The target is a DUF3892 domain-containing protein: MSERKQISCINKNDRSSAYERIASVGGTHNGLRWKLSLSTAILAIENKTSSFYTSVGGHVRNVIVSTRNGVKYLKTEADHDTPDNLLSLPECP

The starting binder is an antibody Fv: VH: EVQLQQSGAELVRPGASVKLSCKASGYTFTTGPLHWVKQTPVHGLEWIGAINPENGDTVYNQKFKGKATLTADISSTTAYMELRSLTSEDSAVYFCISIPLNRGRDYWGQGTTLTVSS VL: DIVMTQSPSSLAVSAGEKVTLSCKSSQSLLKAGSDEQDLAWYQQKPGLSPTLLIYWASTRYSGVPDRFTGSGSGTDFTLTITSVQAEDLAVYYCKQYEKLYTFGGGTKLEIK

A model of the two together, with the target as the first chain:
């Protein structure tokens, strides 16, 4: 069963490139905390095994996979070619 | 291969408690929640609750609060459901369900039949 | 609480026939900003655990035969089985998983 989950937090690594800085994405779904590595989340979207969105200021945005210089990363549909909306989320606990 | 092996059938008296187990294998146990579902002819399938085994978070269907308690043991990759103050209304087949976040589907155990009888 | 109502409760058909099973939710499963609806269909063969057929209302799970089609939107959903086969003998359940989890009462499909 594939569930559509809100990403409400991330964990960052120390990489200088914004396109590589997200290590994990996470949130709370139906009362349970969850977290996935970036690579697992990308594969889940590509394989249609999960779907993710953000909800910030009442705005719901789908999270999609994009590629820059051969590097896959996550962005919201509202972003230009950058993960800036995801990078603004708080750290996961 | 992902497998959930549930404990064997139980025959118990009213007023007792029982602890059902669900042993998981074939994946990393902490990658997703474990759910429990009750099946009876009268009500069909009813969701009882879920646990995140990594941090112990639980959520319950309001109908089953006070009846069911969910726990998990990471070292044995086993989830448990304790049902207390048993009545004949608790007689059912109980399924555990794993939803690993990296697999895109749910995996159901084989079910445990609980019979509560005088 | 979202209540799920399935109909009919049972039916019997000949092999090769088309069947349509109904599932209705007490609340819309449409989400603002999304076309995905958190509705699944399960097949439970006699003596076995349920297995996933359809998720997101219309997406077939991997390996599910093309004769199984999920459709519908909002509060009204259907599972269509074209050219029913003997191995399709089962109880079929819908489940909403948008707000907690609620199953329909099931539809028993028999083959004459």
């Amino acid at each position: 069963m594939s569930e559509r989950k809100q990403i409400s937090c991330i964990n960052k690594n120390d990489r200088s490139s914004a396109y590589e800085r997200i290590a994990s994405v996470g949130g709370t779904h139906n009362g349970l905390r969850w977290k996935l590595s970036l690579s697992t989340a990308i594969l889940a979207i590509e394989n249609k095994t999960s779907s993710f969105y953000t909800s910030v200021g009442g705005h719901v945005r789908n999270v999609i996979v994009s590629t820059r210089n051969g590097v896959k990363y996550l962005k919201t549909e509202a972003d230009h070619d950058t993960p800036d909306n995801l990078l603004s989320l708080p750290e996961c606990p | 291969e992902v497998q959930l092996q549930q404990s064997g059938a139980e025959l118990v008296r009213p007023g007792a408690s029982v602890k059902l187990s669900c042993k998981a294998s074939g994946y990393t146990f902490t990658t997703g929640p474990l759910h429990w579902v009750k099946q009876t002819p009268v009500h069909g399938l009813e969701w009882i609750g879920a646990i995140n085994p990594e941090n112990g978070d639980t959520v319950y269907n309001q109908k089953f609060k006070g009846k069911a308690t969910l726990t998990a043991d990471i070292s044995s990759t086993t989830a448990y459901m304790e049902l207390r103050s048993l009545t004949s209304e608790d007689s059912a087949v109980y399924f555990c369900i794993s939803i690993p976040l990296n697999r895109g589907r749910d995996y159901w155990g084989q079910g445990t039949t609980l019979t509560v009888s005088s | 609480d979202i209540v799920m109502t399935q109909s009919p409760s049972s039916l019997a058909v000949s092999a090769g026939e088309k069947v349509t099973l109904s599932c209705k939710s007490s609340q819309s499963l449409l989400k603002a900003g999304s076309d995905e609806q958190d509705l699944a269909w399960y097949q439970q063969k006699p003596g076995l655990s349920p297995t996933l057929l359809i998720y997101w209302a219309s997406t077939r799970y991997s390996g599910v035969p093309d004769r199984f089609t999920g459709s519908g939107s909002g509060t009204d959903f259907t599972l269509t089985i074209t050219s029913v086969q003997a191995e399709d003998l089962a109880v079929y359940y819908c489940k909403q998983y948008e707000k907690l989890y609620t199953f329909g009462g099931g539809t028993k499909l028999e083959i004459k």

All structures and binding effects described here are computed, and only experiments could confirm them.

Round 1 pairs H:D57Q with L:Y101V (H: and L: mark the binder's heavy and light chains, each numbered sequentially; target residues have no prefix). H:D57 lies against L32 and holds R33 by a salt bridge and a backbone hydrogen bond, while L:Y101 packs against and hydrogen-bonds to E3 and N30. The variant ranks far lower than the starting design, which remains the parent. It cannot be placed reliably on the target, so the contacts offer no explanation.

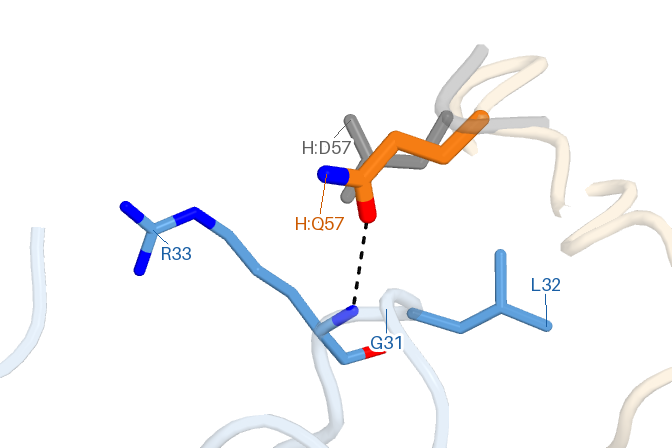
H:D57Q near G31, L32 and R33, with the old side chain gray, the new one orange and target residues blue. Throughout, dashed lines are the polar contacts of just the one model drawn; the text counts only contacts that most of the models share.

Round 2 combines H:R103M, at a residue that grazes T49, with L:Y97W, at a tyrosine that covers M1, S2 and E3 and hydrogen-bonds to the S2 backbone. The pair is expected to reduce affinity and is dropped. Methionine stays peripheral, while tryptophan keeps M1 and E3 but loses S2. L:Y55 also loses S2 and K48, suggesting that the larger ring disturbs the fit around the target's N-terminus.

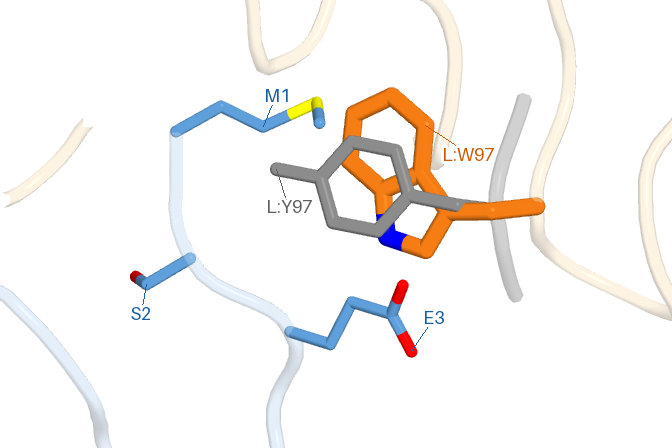
L:Y97W beside M1, S2 and E3.

Round 3 introduces H:L101I and L:L100F. The heavy-chain leucine rests on W34 and L36; the light-chain leucine meets N30 through packing and a backbone hydrogen bond. Together the mutations are predicted to strengthen binding greatly, and both enter the parent. H:I101 gives up W34, keeps L36 and bonds through its backbone to T49, while L:F100 preserves the N30 contacts. H:V59 also reaches G31. Better seating of the loops is plausible, though the credit cannot be divided here.

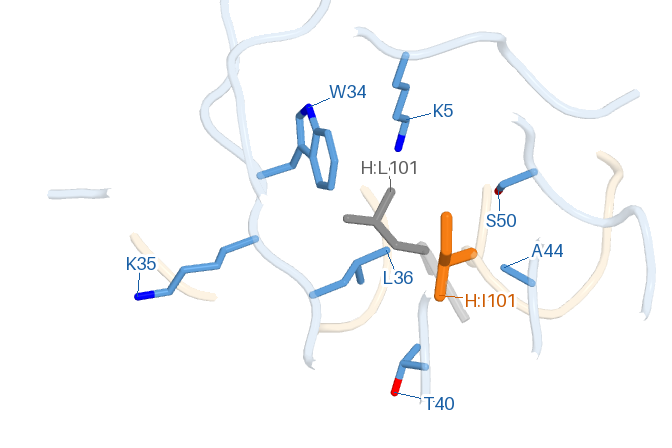
H:L101I among K5, W34, L36 and S50.

Round 4 tests H:D57S alone, replacing the aspartate paired with R33. Predicted affinity is essentially unchanged, and the parent is kept. Serine lacks the salt bridge but still touches R33 and bonds to its backbone, so the charge appears dispensable.

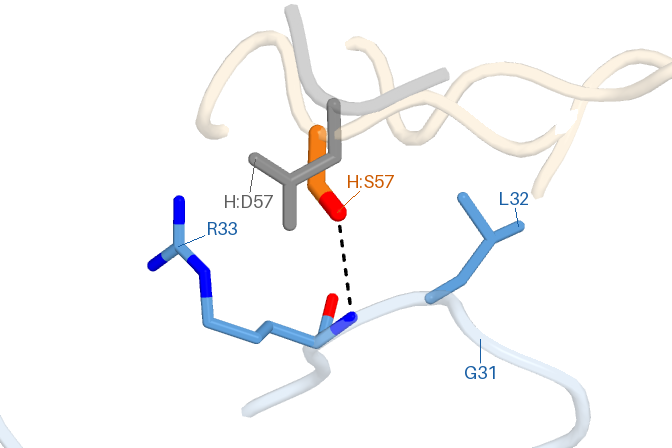
H:D57S beside G31, L32 and R33.

In round 5, L:F100V replaces the ring lying against N30. The variant ranks lower and is set aside. Valine retains the N30 contacts, but H:V59 loses G31 and L:Y101 no longer packs against E3. The larger side chain probably helps position the surrounding interface.

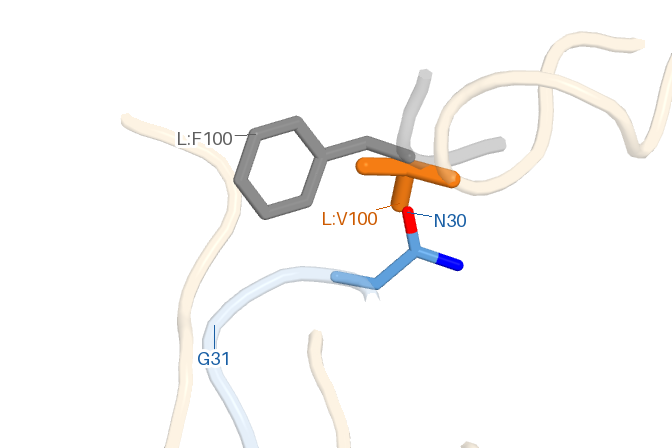
L:F100V beside N30 and G31.

Round 6 makes H:D57Y, at the partner of R33, and L:G33R, at a glycine only just within reach of R4 and N62. The combination is predicted to destabilize the complex severely and is discarded. No dependable binding geometry emerges, so crowding by either large side chain is only a guess.

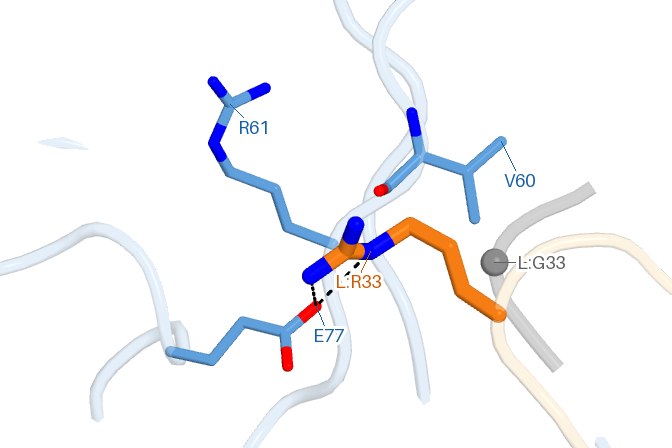
L:G33R with target residues V60, R61 and E77.

Round 7 joins H:N55Q, at a residue brushing R33, to L:Y55M, at a framework tyrosine resting on M1. The design ranks far below the parent. Glutamine now packs against R33, but methionine scarcely reaches M1, and H:I101 loses its bond to T49. These losses may outweigh new heavy-chain packing against K5, W34 and T40.

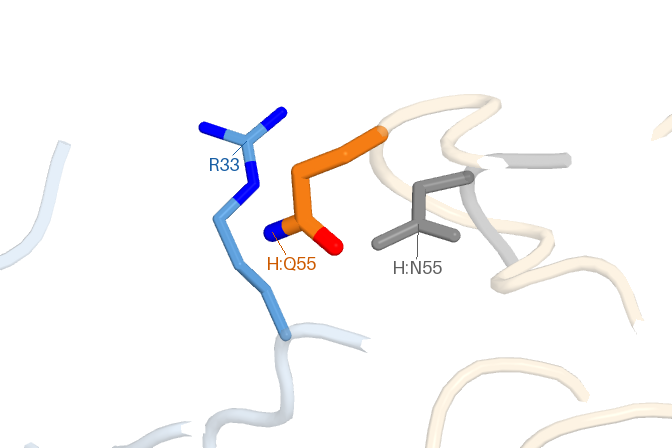
H:N55Q next to R33.

Round 8 applies H:D106T to an aspartate that lies against M1. This is expected to reduce affinity sharply, and the parent stands. Threonine gains a hydrogen bond to the M1 backbone, yet H:D57 loses its packing and backbone bond with R33, and H:V59 leaves G31. A local gain seems to cost the fit elsewhere.

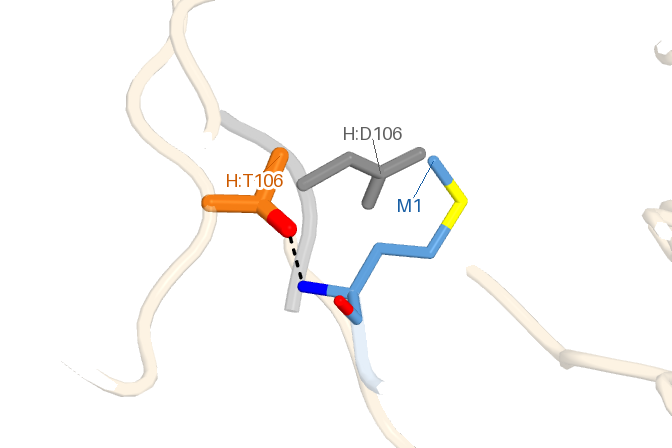
H:D106T next to M1.

Round 9 combines H:R103T, on the fringe of T49, with L:Y97D, which removes the ring covering M1 and E3. The pair is predicted to weaken binding greatly and is not kept. Threonine remains marginal. Aspartate bonds through its backbone to N30 but brings negative charge close to E3, and the hold on R33 loosens. Repulsion and lost aromatic packing are likely contributors.

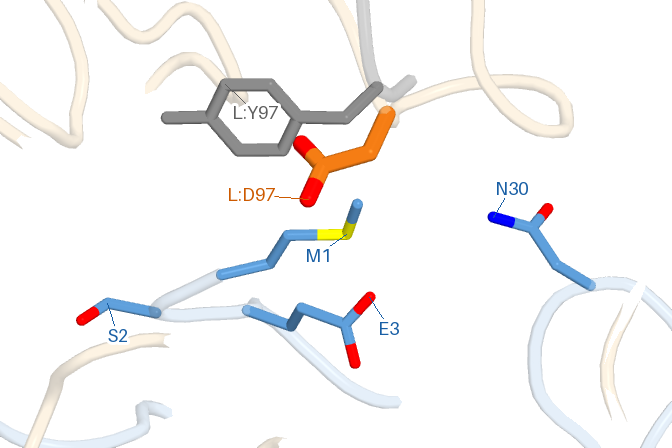
L:Y97D among M1, S2, E3 and N30.

Round 10 brings H:I101E, where isoleucine contacts L36 and T49, and H:D106R, where aspartate touches M1. The mutations are expected to enhance affinity, and both are carried forward. H:E101 keeps the earlier contacts while adding a salt bridge to K5 and a hydrogen bond to S50. H:R106 keeps M1 and forms a salt bridge with E3, and H:N102 now meets L43. Both long side chains apparently offer a nonpolar stem for packing and a tip that complements a target charge.

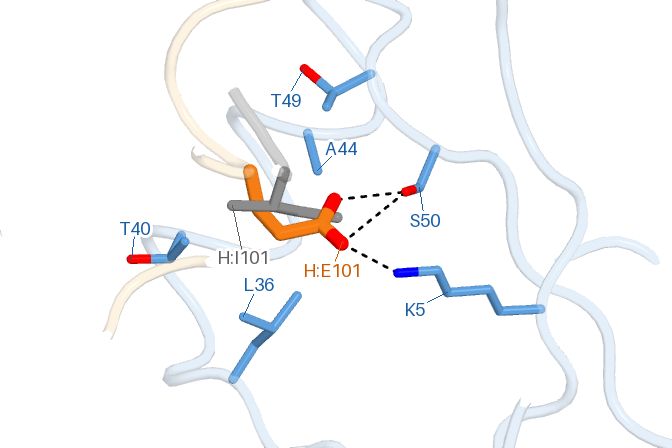
H:I101E among K5, L36, T49 and S50.

Round 11 tries H:N52K with H:E101P. The asparagine touches L32 and bonds to the R33 backbone; the glutamate engages K5, L36, T49 and S50. This variant ranks far lower and is abandoned. Lysine keeps the backbone bond but loses L32, and proline retains only L36. Having neither a charge nor a backbone NH, proline is probably unable to sustain the polar network.

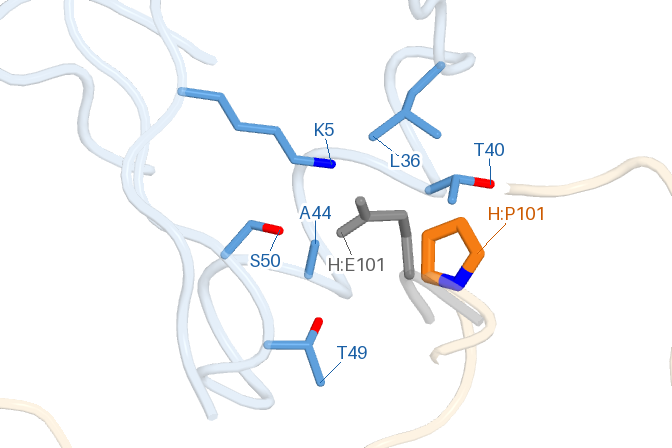
H:E101P with K5, L36, T49 and S50.

Round 12 changes the same asparagine through H:N52V and adds L:Y97F, at a tyrosine that now only skims S2 and E3. The pair is predicted to destabilize the complex, so the parent stays. Phenylalanine packs against E3, and valine keeps L32 but has no polar group for the R33 backbone. That missing bond, along with others lost at T49 and N47, may explain the decline.

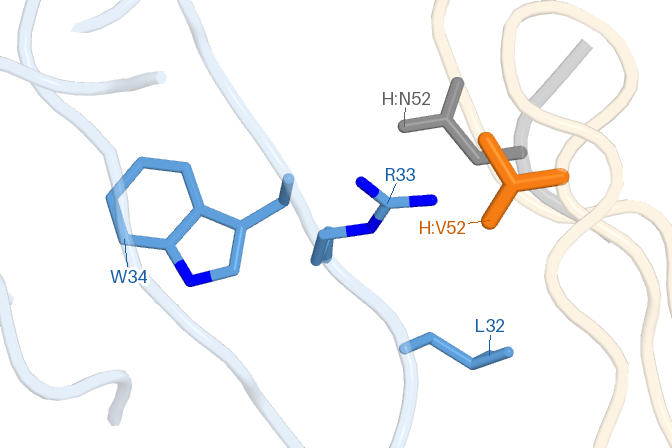
H:N52V beside L32, R33 and W34.

Round 13 couples H:T31V, at the edge of L36, with L:Y101K, at the tyrosine spanning E3 and N30. The mutations are expected to reduce affinity substantially and are dropped. Valine makes only glancing contacts, lysine finds no lasting partner, and L:F100 loses its bond to N30. A flexible positive charge seems a poor substitute for the ring and hydroxyl, even near acidic E3.

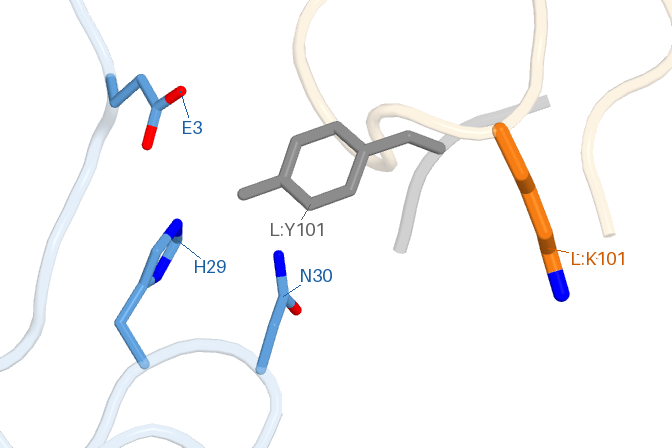
L:Y101K near E3, H29 and N30.

Round 14 repeats H:D57S in the current parent, where aspartate touches L32 as well as pairing with R33. The mutation is predicted to stabilize the complex and is adopted. Serine keeps the packing and backbone bond at R33, and H:N55 now bonds to that backbone too. The smaller residue may let its neighbour approach. That bond did not appear in round 4, which suggests that a mutation's value depends on its background.

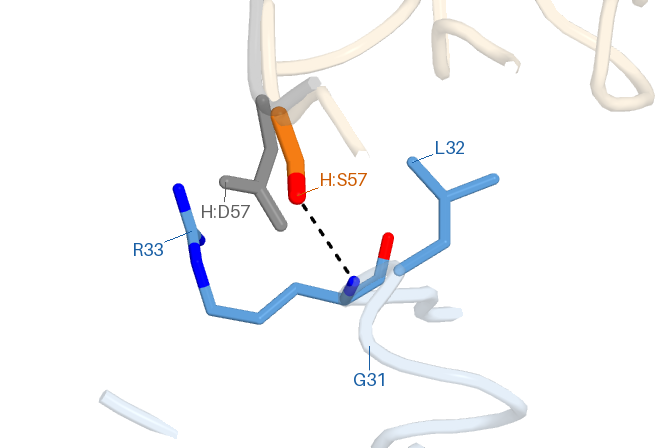
H:D57S with G31, L32 and R33.

In round 15, H:E101L restores the original leucine in place of the glutamate that engages K5, L36, T49 and S50. It is predicted to weaken binding greatly, so glutamate stays. Leucine preserves L36 and T49 but loses K5 and S50, and H:G104 releases T49. This isolated change suggests that the carboxylate matters well beyond simple packing.

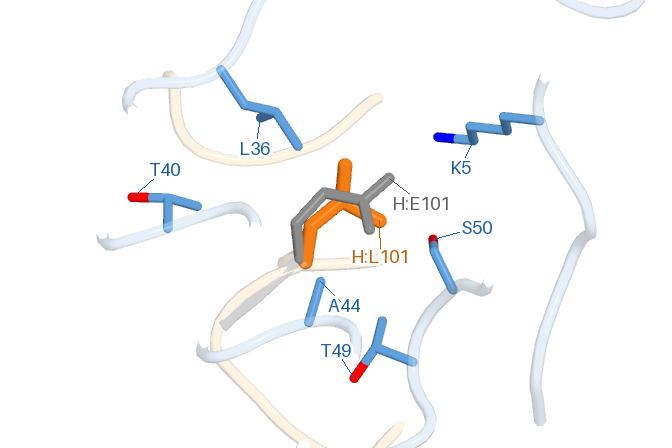
H:E101L among K5, L36, T49 and S50.

Round 16 pairs L:A40P, at a residue without persistent target contact, with L:Y101F, which removes the hydroxyl bonded to E3 and N30. The design ranks far below the parent. Proline also stays clear of the target, phenylalanine merely grazes E3, and L:F100 loses its N30 bond. The hydroxyl probably anchors the ring, although proline could separately distort the light chain.

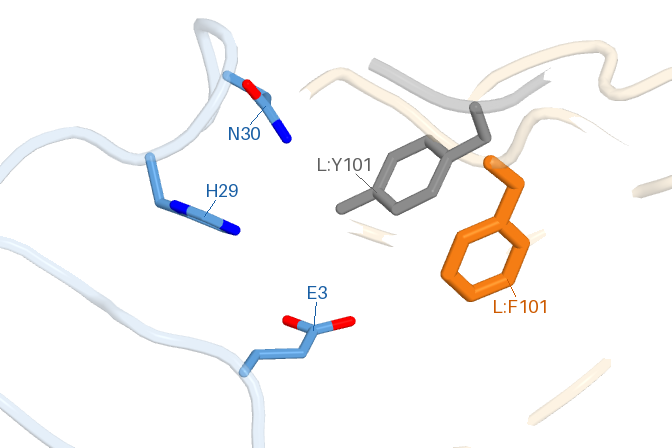
L:Y101F near E3, H29 and N30.

Round 17 makes H:G104L at a glycine whose backbone bonds to T49. It is predicted to destabilize the complex severely and is rejected. Leucine packs against N47, but the T49 bond disappears, as does the bond from H:N102 to N47. The loop likely needs glycine's small size or conformational freedom.

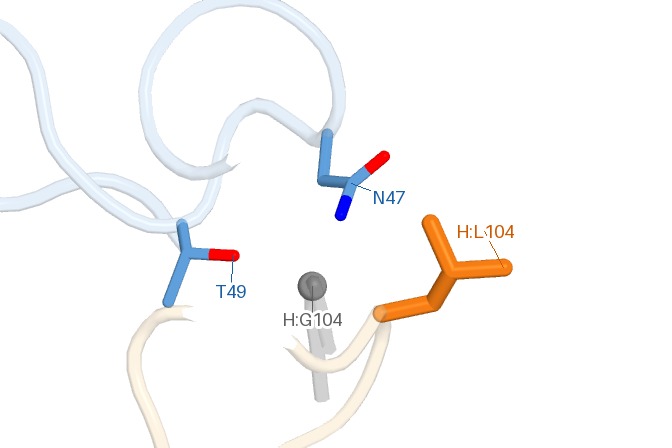
H:G104L beside N47 and T49.

The best design comes from round 14, carries H:D57S, H:L101E, H:D106R and L:L100F, and ranks far higher than the start, with a confidently modelled interface: VH: EVQLQQSGAELVRPGASVKLSCKASGYTFTTGPLHWVKQTPVHGLEWIGAINPENGSTVYNQKFKGKATLTADISSTTAYMELRSLTSEDSAVYFCISIPENRGRRYWGQGTTLTVSS VL: DIVMTQSPSSLAVSAGEKVTLSCKSSQSLLKAGSDEQDLAWYQQKPGLSPTLLIYWASTRYSGVPDRFTGSGSGTDFTLTITSVQAEDLAVYYCKQYEKFYTFGGGTKLEIK

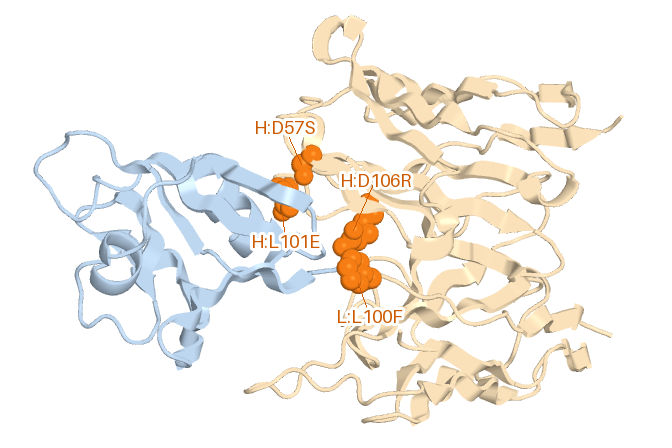
The final complex, with the target pale blue, the binder pale orange and side chains that differ from the start as orange spheres.

For this target, the predictions favor a third heavy-chain loop with complementary charges: glutamate at H:101 for K5 and S50, and arginine at H:106 for E3 and M1, although the arginine is never tested alone. Glycine at H:104 appears to preserve the loop's backbone bonds to N47 and T49. Along G31 to R33, they favor compact polar residues that bond to the target backbone, namely H:N52, H:N55 and H:S57, with H:V59 packing alongside; a salt bridge to R33 seems unnecessary.

On the light chain they favor aromatics: L:Y55, L:W56 and L:Y97 around the N-terminus, L:F100 against N30, and L:Y101 with its hydroxyl serving E3 and N30. They argue against acid near E3, bulk at H:104, threonine at H:106, and trading established hydrogen bonds for hydrophobic contact alone.